# Designing a nanobody against an Oscillospiraceae sigma factor

The surface our nanobody covers is built from helices, with acidic side chains set among patches of leucine, valine and methionine. It belongs to a sigma-70 family RNA polymerase sigma factor from Oscillospiraceae. All the structures and binding effects we discuss are computed, not measured.

Here is the target, which may be one domain of the protein: MNITRERVDSLLKGYRKERPTLTVLLEQELSKEMPSRSTAETLDKELSLYSALVESVMKLNSHDRPVVLFHYFSEEHISISDTAAHFDIDPSTVCRILARAKKSLALIMNRNEGT

And here is the starting nanobody: QVQLQESGGGLVAAGGSLRLSCAASGNIFGIIQMGWYRQAPGKERELVASIWSIGTTNYADSVKGRFTISRDNAKNTVYLAMASLKPEDTAVYYCAAAELGKINFGSGGPGRYNYWGQGTQVTVSS

The two are predicted to dock like this:
Amino acid sequence: MNITRERVDSLLKGYRKERPTLTVLLEQELSKEMPSRSTAETLDKELSLYSALVESVMKLNSHDRPVVLFHYFSEEHISISDTAAHFDIDPSTVCRILARAKKSLALIMNRNEGT
Amino acid sequence: QVQLQESGGGLVAAGGSLRLSCAASGNIFGIIQMGWYRQAPGKERELVASIWSIGTTNYADSVKGRFTISRDNAKNTVYLAMASLKPEDTAVYYCAAAELGKINFGSGGPGRYNYWGQGTQVTVSS
Repeated sequence: MNITRERVDSLLKGYRKERPTLTVLLEQELSKEMPSRSTAETLDKELSLYSALVESVMKLNSHDRPVVLFHYFSEEHISISDTAAHFDIDPSTVCRILARAKKSLALIMNRNEGT
Repeated sequence: QVQLQESGGGLVAAGGSLRLSCAASGNIFGIIQMGWYRQAPGKERELVASIWSIGTTNYADSVKGRFTISRDNAKNTVYLAMASLKPEDTAVYYCAAAELGKINFGSGGPGRYNYWGQGTQVTVSS
């Protein structure tokens, strides 16, 4: 599979809201008397991308990782300006870091998908 | 790779209480469900309790009302609080975990889990 920067952006934006919904759907499917194997496998595959994303974030360089974790993985939505204020840097610098990080994450995730 | 470390087993008198812990370490980001199984001598391994990452719990009928499973996501640790213990609860208790992307959808029960602890002995004397 080829993970694009656009897919990484989608996964990052969906982590807080879409990932929990998919988790509930998978649990519900697996609790059925007669689960749909194809539905469960599809949900499992999509959810595993979120897990691979988090694993890949931990492999980012020490300058980018804290910014990505704060901006996308805090309990609440954090704006670009709030992220910039937290790290005492310009909002344009945050945007540059996040763009670089998405490129790095796509590369890391493609390596981790194996073969 | 995920490692599971159980603790808290031991010998206890009937009516007593124990609390088992299972700490998960390693590449834990894909763990969606954890649970406790037990195996008494001459019996098949059976589900005791399980908990999904979102907090939903399941219990075997034989332990409902006496055992409570809980999870501390910050510590990646699952607990089994056991109360009103009976000699019939005597078994080796195993912690198990299921990883996204590796779930065996053709098997229910213990076949679903990818990782197992070494087990901890619980002995309930009369």

We number each chain sequentially, without an antibody numbering scheme. In the binder's first loop, CDR1, F29 lies against target V54, E55 and M58. CDR2 covers the area around target T23 and E27, and CDR3 reaches from target L30 across to D44 and S48. Each trial makes substitutions in the best binder so far, which we call the working design.

(1) We begin with G101R/R112Y/N114S, all in CDR3. The backbone of G101 hydrogen-bonds to target D44, R112 grazes target L30, and N114 has no lasting contact. Predicted binding is far weaker, and we keep the starting sequence. The model cannot place this variant reliably. Arginine may crowd a spot where glycine brings the backbone close to the helix, but we cannot separate the three substitutions.

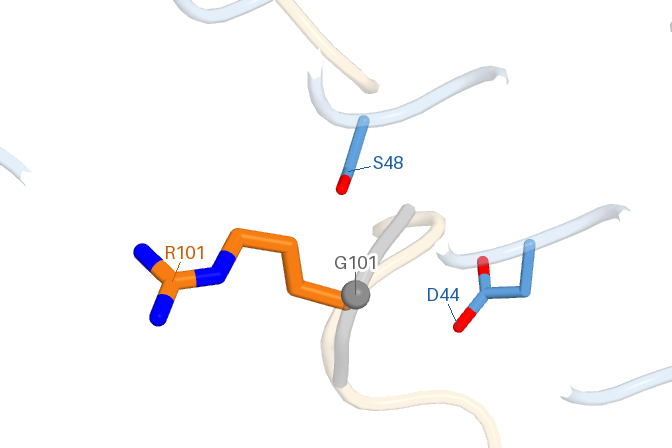
G101R is overlaid on the earlier pose near target D44 and S48, with the old residue in gray, the new one in orange and target residues in blue. In every panel, a dashed line is a polar contact in that particular model; the text counts only contacts that most of the models share.

(2) Next is I54T/F105H. In CDR2, I54 rests on target T23 and V24, while in CDR3, F105 lies against target L30, R37, A40, E41 and D44. Predicted affinity increases, and this becomes the working design. T54 still touches T23 and now hydrogen-bonds to target E27. H105 stays against A40, E41 and D44, adding a hydrogen bond to D44. Both substitutions give an acidic group a polar partner in place of a hydrophobic side chain, which plausibly helps, though either could account for the gain.

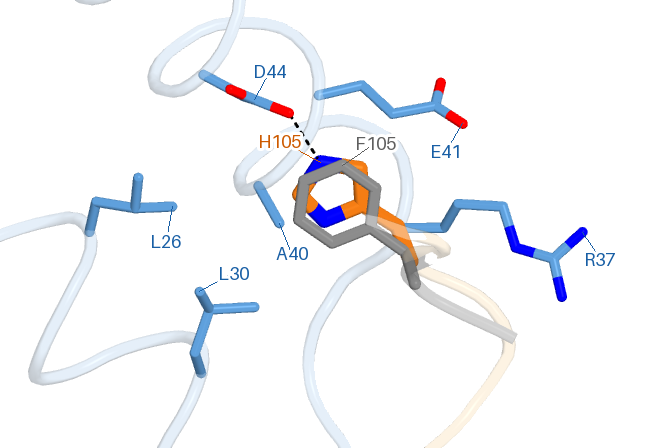
F105H is shown among target L26, L30, R37, A40, E41 and D44.

(3) Now consider F29L/L100F/G101D. F29 covers target V54, E55 and M58, L100 sits on target L47 and S48, and G101 holds its backbone bond to target D44. The result is a large predicted loss, so the working design stands. We have no dependable structure to inspect, but an aspartate beside D44 could be repelled, and both hydrophobic contacts also change shape.

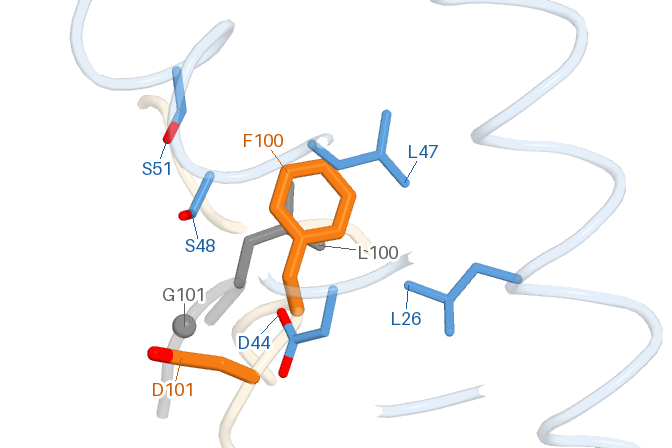
L100F and G101D are overlaid on the earlier pose beside target D44, L47, S48 and S51.

(4) F29W/G30W/T54Y brings in three large aromatic side chains. F29 occupies the patch around target V54, G30 just brushes target S51, and T54 contacts target T23 and E27. This variant is predicted to bind much more weakly, and we set it aside. Its placement is uncertain, and one reasonable guess is that the rings need more room than the helix faces allow.

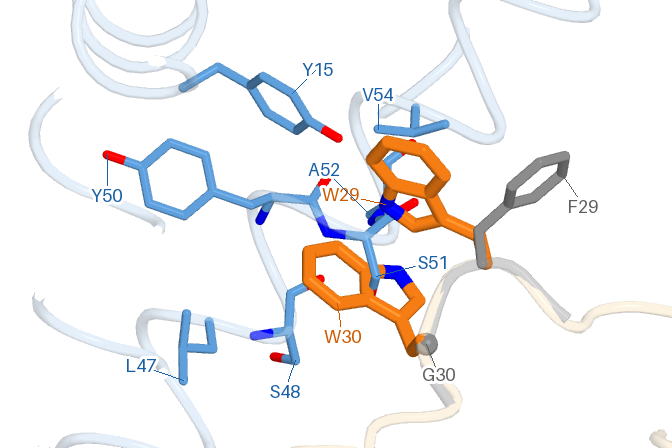
F29W and G30W are superimposed on the earlier pose, with target residues including Y15, Y50, S51 and V54.

(5) With W52F/G101R, we alter two loops. W52 in CDR2 leans on target E27 and L30, and G101 bonds to target D44. Predicted affinity decreases sharply, and neither substitution is kept. No trustworthy contacts emerge. Suspicion falls on G101R, which this trial shares with the first, although the smaller ring at 52 could also contribute.

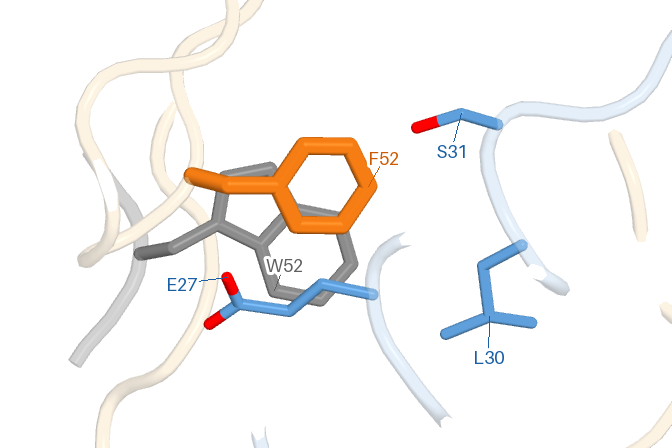
W52F appears beside target E27, L30 and S31.

(6) Take N27M/R112Y. In the working design, N27 of CDR1 hydrogen-bonds to target E55, and R112 hydrogen-bonds to the backbone of target L30. Predicted binding is weaker, so we stay where we are. M27 finds no stable partner, while Y112 settles against L30. Two hydrogen bonds disappear, and the tyrosine contact may not be enough to make up for them.

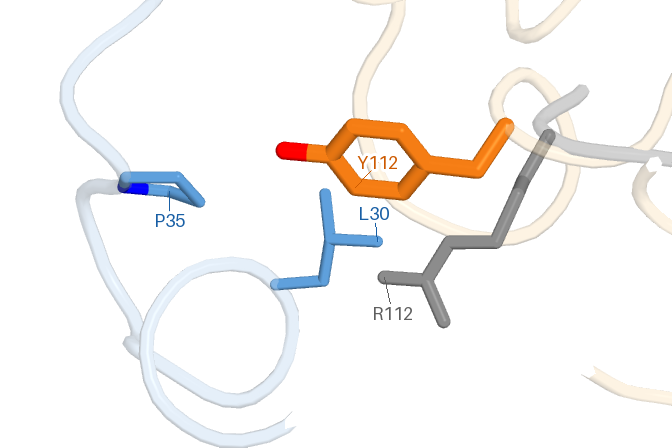
R112Y is shown with target L30 and P35.

(7) N27R/G101R places arginines at two positions that hydrogen-bond to acidic residues, target E55 and D44 respectively. By the model, this variant is far less likely to bind, and we drop it. It has no reliable bound arrangement. Opposite charges apparently are not sufficient here, perhaps because a long side chain must fit before it can form a salt bridge.

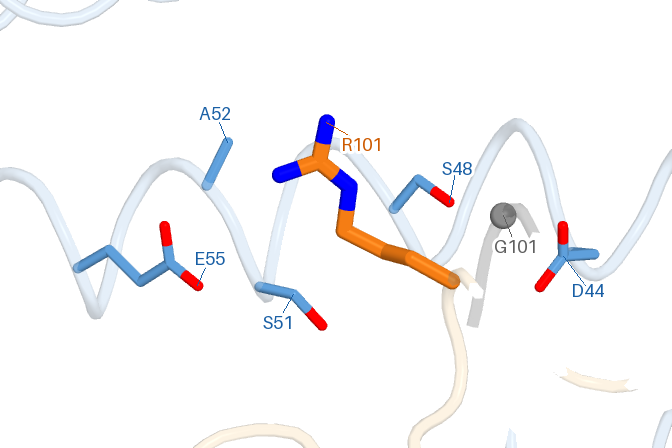
G101R is shown near target D44, S48, S51, A52 and E55.

(8) We turn to F29V/L100R. F29 lies on target V54, E55 and M58, and L100 on target L47 and S48. Predicted binding is much weaker, leaving the working design unchanged. The new contacts cannot be read with confidence. Valine may be too short to cover the phenylalanine's patch, and arginine may be a poor partner for hydrophobic L47.

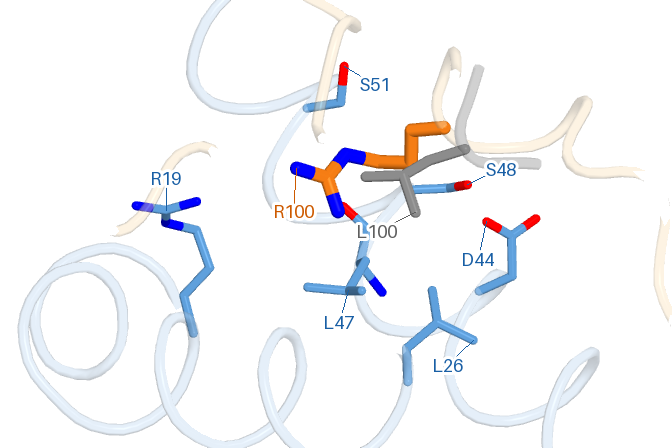
L100R appears with target R19, L26, D44, L47, S48 and S51.

(9) What about S53P/G101S? S53 in CDR2 makes only glancing contact with target T23, and G101 has its backbone bond to target D44. We get a large predicted loss and keep neither substitution. Without a credible complex, two explanations remain open: even serine may be too much at 101, or proline may distort CDR2.

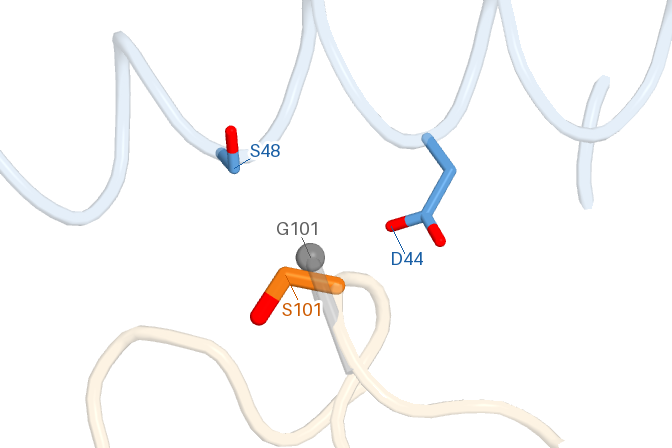
G101S is overlaid on the earlier pose next to target D44 and S48.

(10) N27S/T56I/I103T touches all three loops. N27 hydrogen-bonds to target E55, T56 touches and hydrogen-bonds to target E27, and I103 rests against target D44. Predicted affinity decreases greatly, so the working design holds. The model settles on no clear placement. Isoleucine lacks threonine's hydroxyl and so may cost the bond to E27, but the contacts do not tell us which substitution matters.

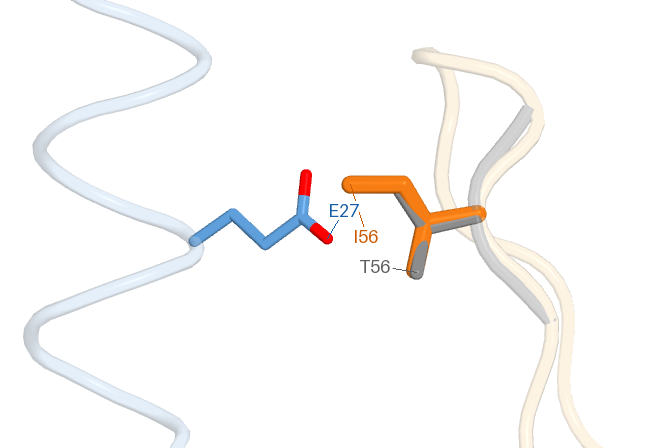
T56I is superimposed on the earlier pose beside target E27.

(11) Next comes F29H/I32V/R112E. F29 covers the patch at target V54 and M58, I32 touches target L26, and R112 bonds to the backbone of target L30. The variant is predicted to bind far more weakly and is discarded. Its contacts are unresolved, though glutamate would be a poor partner for a backbone carbonyl. Leucine, tryptophan, valine and histidine at 29 have now all accompanied large losses, suggesting that phenylalanine's size and hydrophobicity both matter.

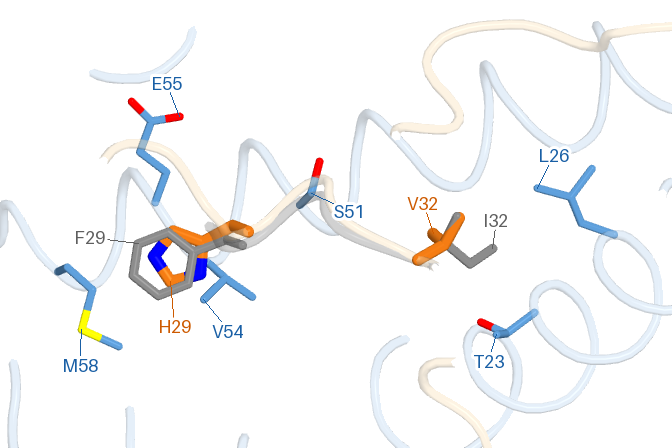
F29H and I32V are overlaid on the earlier pose with target T23, L26, S51, V54, E55 and M58.

(12) Now we try S53R/G101L/R112K. S53 skims target T23, G101 bonds to target D44, and R112 bonds to the backbone of target L30. Predicted binding is far weaker, and nothing carries forward. Again we lack a reliable structure. Positive, negative, small polar and hydrophobic replacements at 101 all coincide with losses, which points toward a need for glycine's small size or backbone freedom.

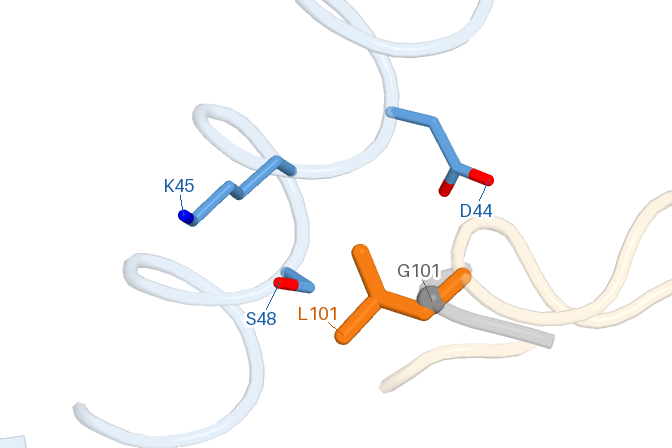
G101L is superimposed on the earlier pose near target D44, K45 and S48.

(13) Consider W52F/G108P. W52 lies against target E27 and L30, while G108 in CDR3 has no persistent contact. This variant is predicted to bind more tightly and becomes the working design. F52 keeps the tryptophan's partners, and P108 makes no regular contact. Around target E27, however, things rearrange: binder S53 forms hydrogen bonds through both backbone and side chain, I32 moves into contact, and T56 lets go. The smaller ring may let CDR2 reseat, or proline may stiffen CDR3. Since W52F is tolerated here, G101R looks the likelier cause of the loss in trial 5.

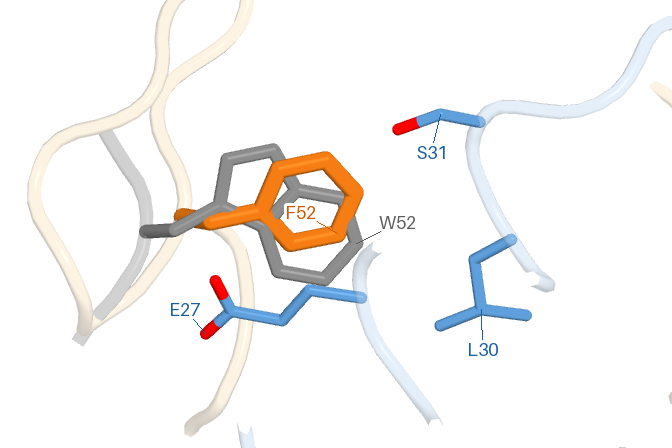
W52F is shown with target E27, L30 and S31.

(14) We move to N27K/S53E/R112Y. N27 hydrogen-bonds to target E55, S53 to target E27, and R112 to the backbone of target L30, a residue it also leans on. The outcome is a predicted gain, and all three substitutions enter the working design. E53 forms a salt bridge with target R19 and retains the backbone bond to E27, despite lying close to that like charge. K27 has no settled contact, and Y112 rests on L30. Elsewhere, the backbone of binder F29 bonds to target S51, P108 meets target P35, and I32 leaves target L26. Trial 6 also gave up N27 and introduced Y112, yet lost ground, so the salt bridge is the most plausible benefit, though it is not tested alone.

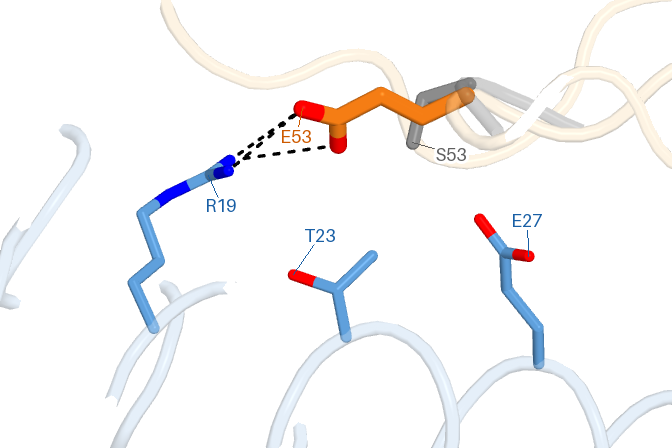
S53E appears among target R19, T23 and E27.

(15) On this background we try G101R/N114S. G101 still bonds through its backbone to target D44, and N114 has no consistent partner. Predicted affinity decreases steeply, and the working design is retained. The variant cannot be positioned with confidence, and because 114 makes no evident contribution to the interface, losing the glycine is the likelier cause.

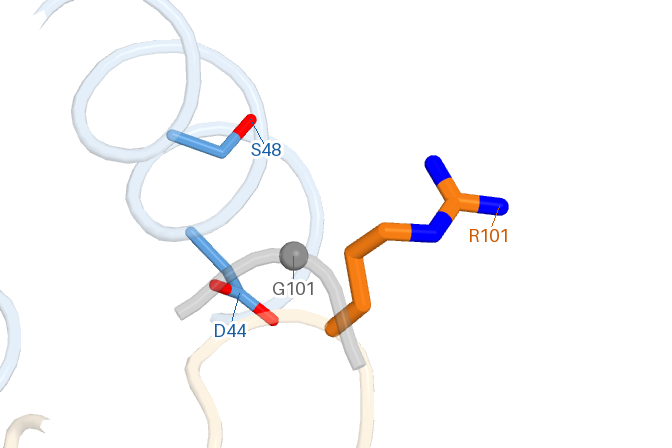
G101R is overlaid on the earlier pose beside target D44 and S48.

The best design overall is the one from trial 14, carrying N27K/W52F/S53E/I54T/F105H/G108P/R112Y. It is predicted to bind far more tightly than the starting nanobody, with moderate confidence in the modelled interface.

Here is its sequence: QVQLQESGGGLVAAGGSLRLSCAASGKIFGIIQMGWYRQAPGKERELVASIFETGTTNYADSVKGRFTISRDNAKNTVYLAMASLKPEDTAVYYCAAAELGKINHGSPGPGYYNYWGQGTQVTVSS

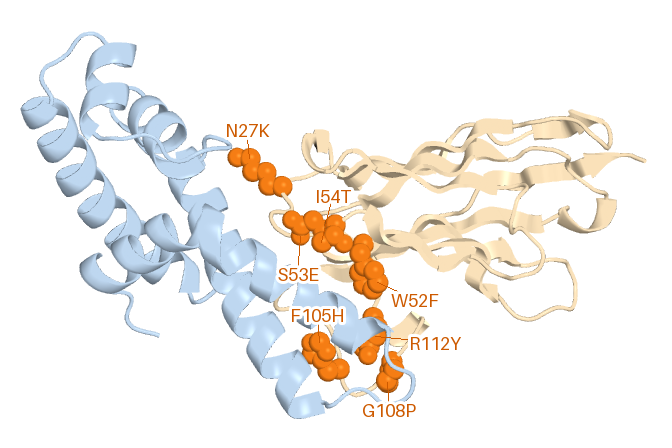
The whole final complex is shown with the target in pale blue, the binder in pale orange and the side chains that differ from the start as orange spheres.

So what does this target want from a binder? The predictions favor hydrophobic contacts of the proper size: phenylalanine at 29 against target V54 and M58, leucine at 100 against target L47, and an aromatic ring at 52 against target L30. They also favor glycine at 101, with its backbone bonded to target D44. Around these, they favor well-placed polar partners: histidine at 105 for D44, threonine at 54 for target E27, and glutamate at 53 for target R19. Proline at 108 and tyrosine at 112 add contacts with target P35 and L30.

The predictions argue against replacing G101, reshaping F29 or L100, and adding arginine simply because the surface is acidic. Every substitution here comes in combination with others, so these preferences are inferences from recurring patterns, and the best supported is to keep glycine at 101.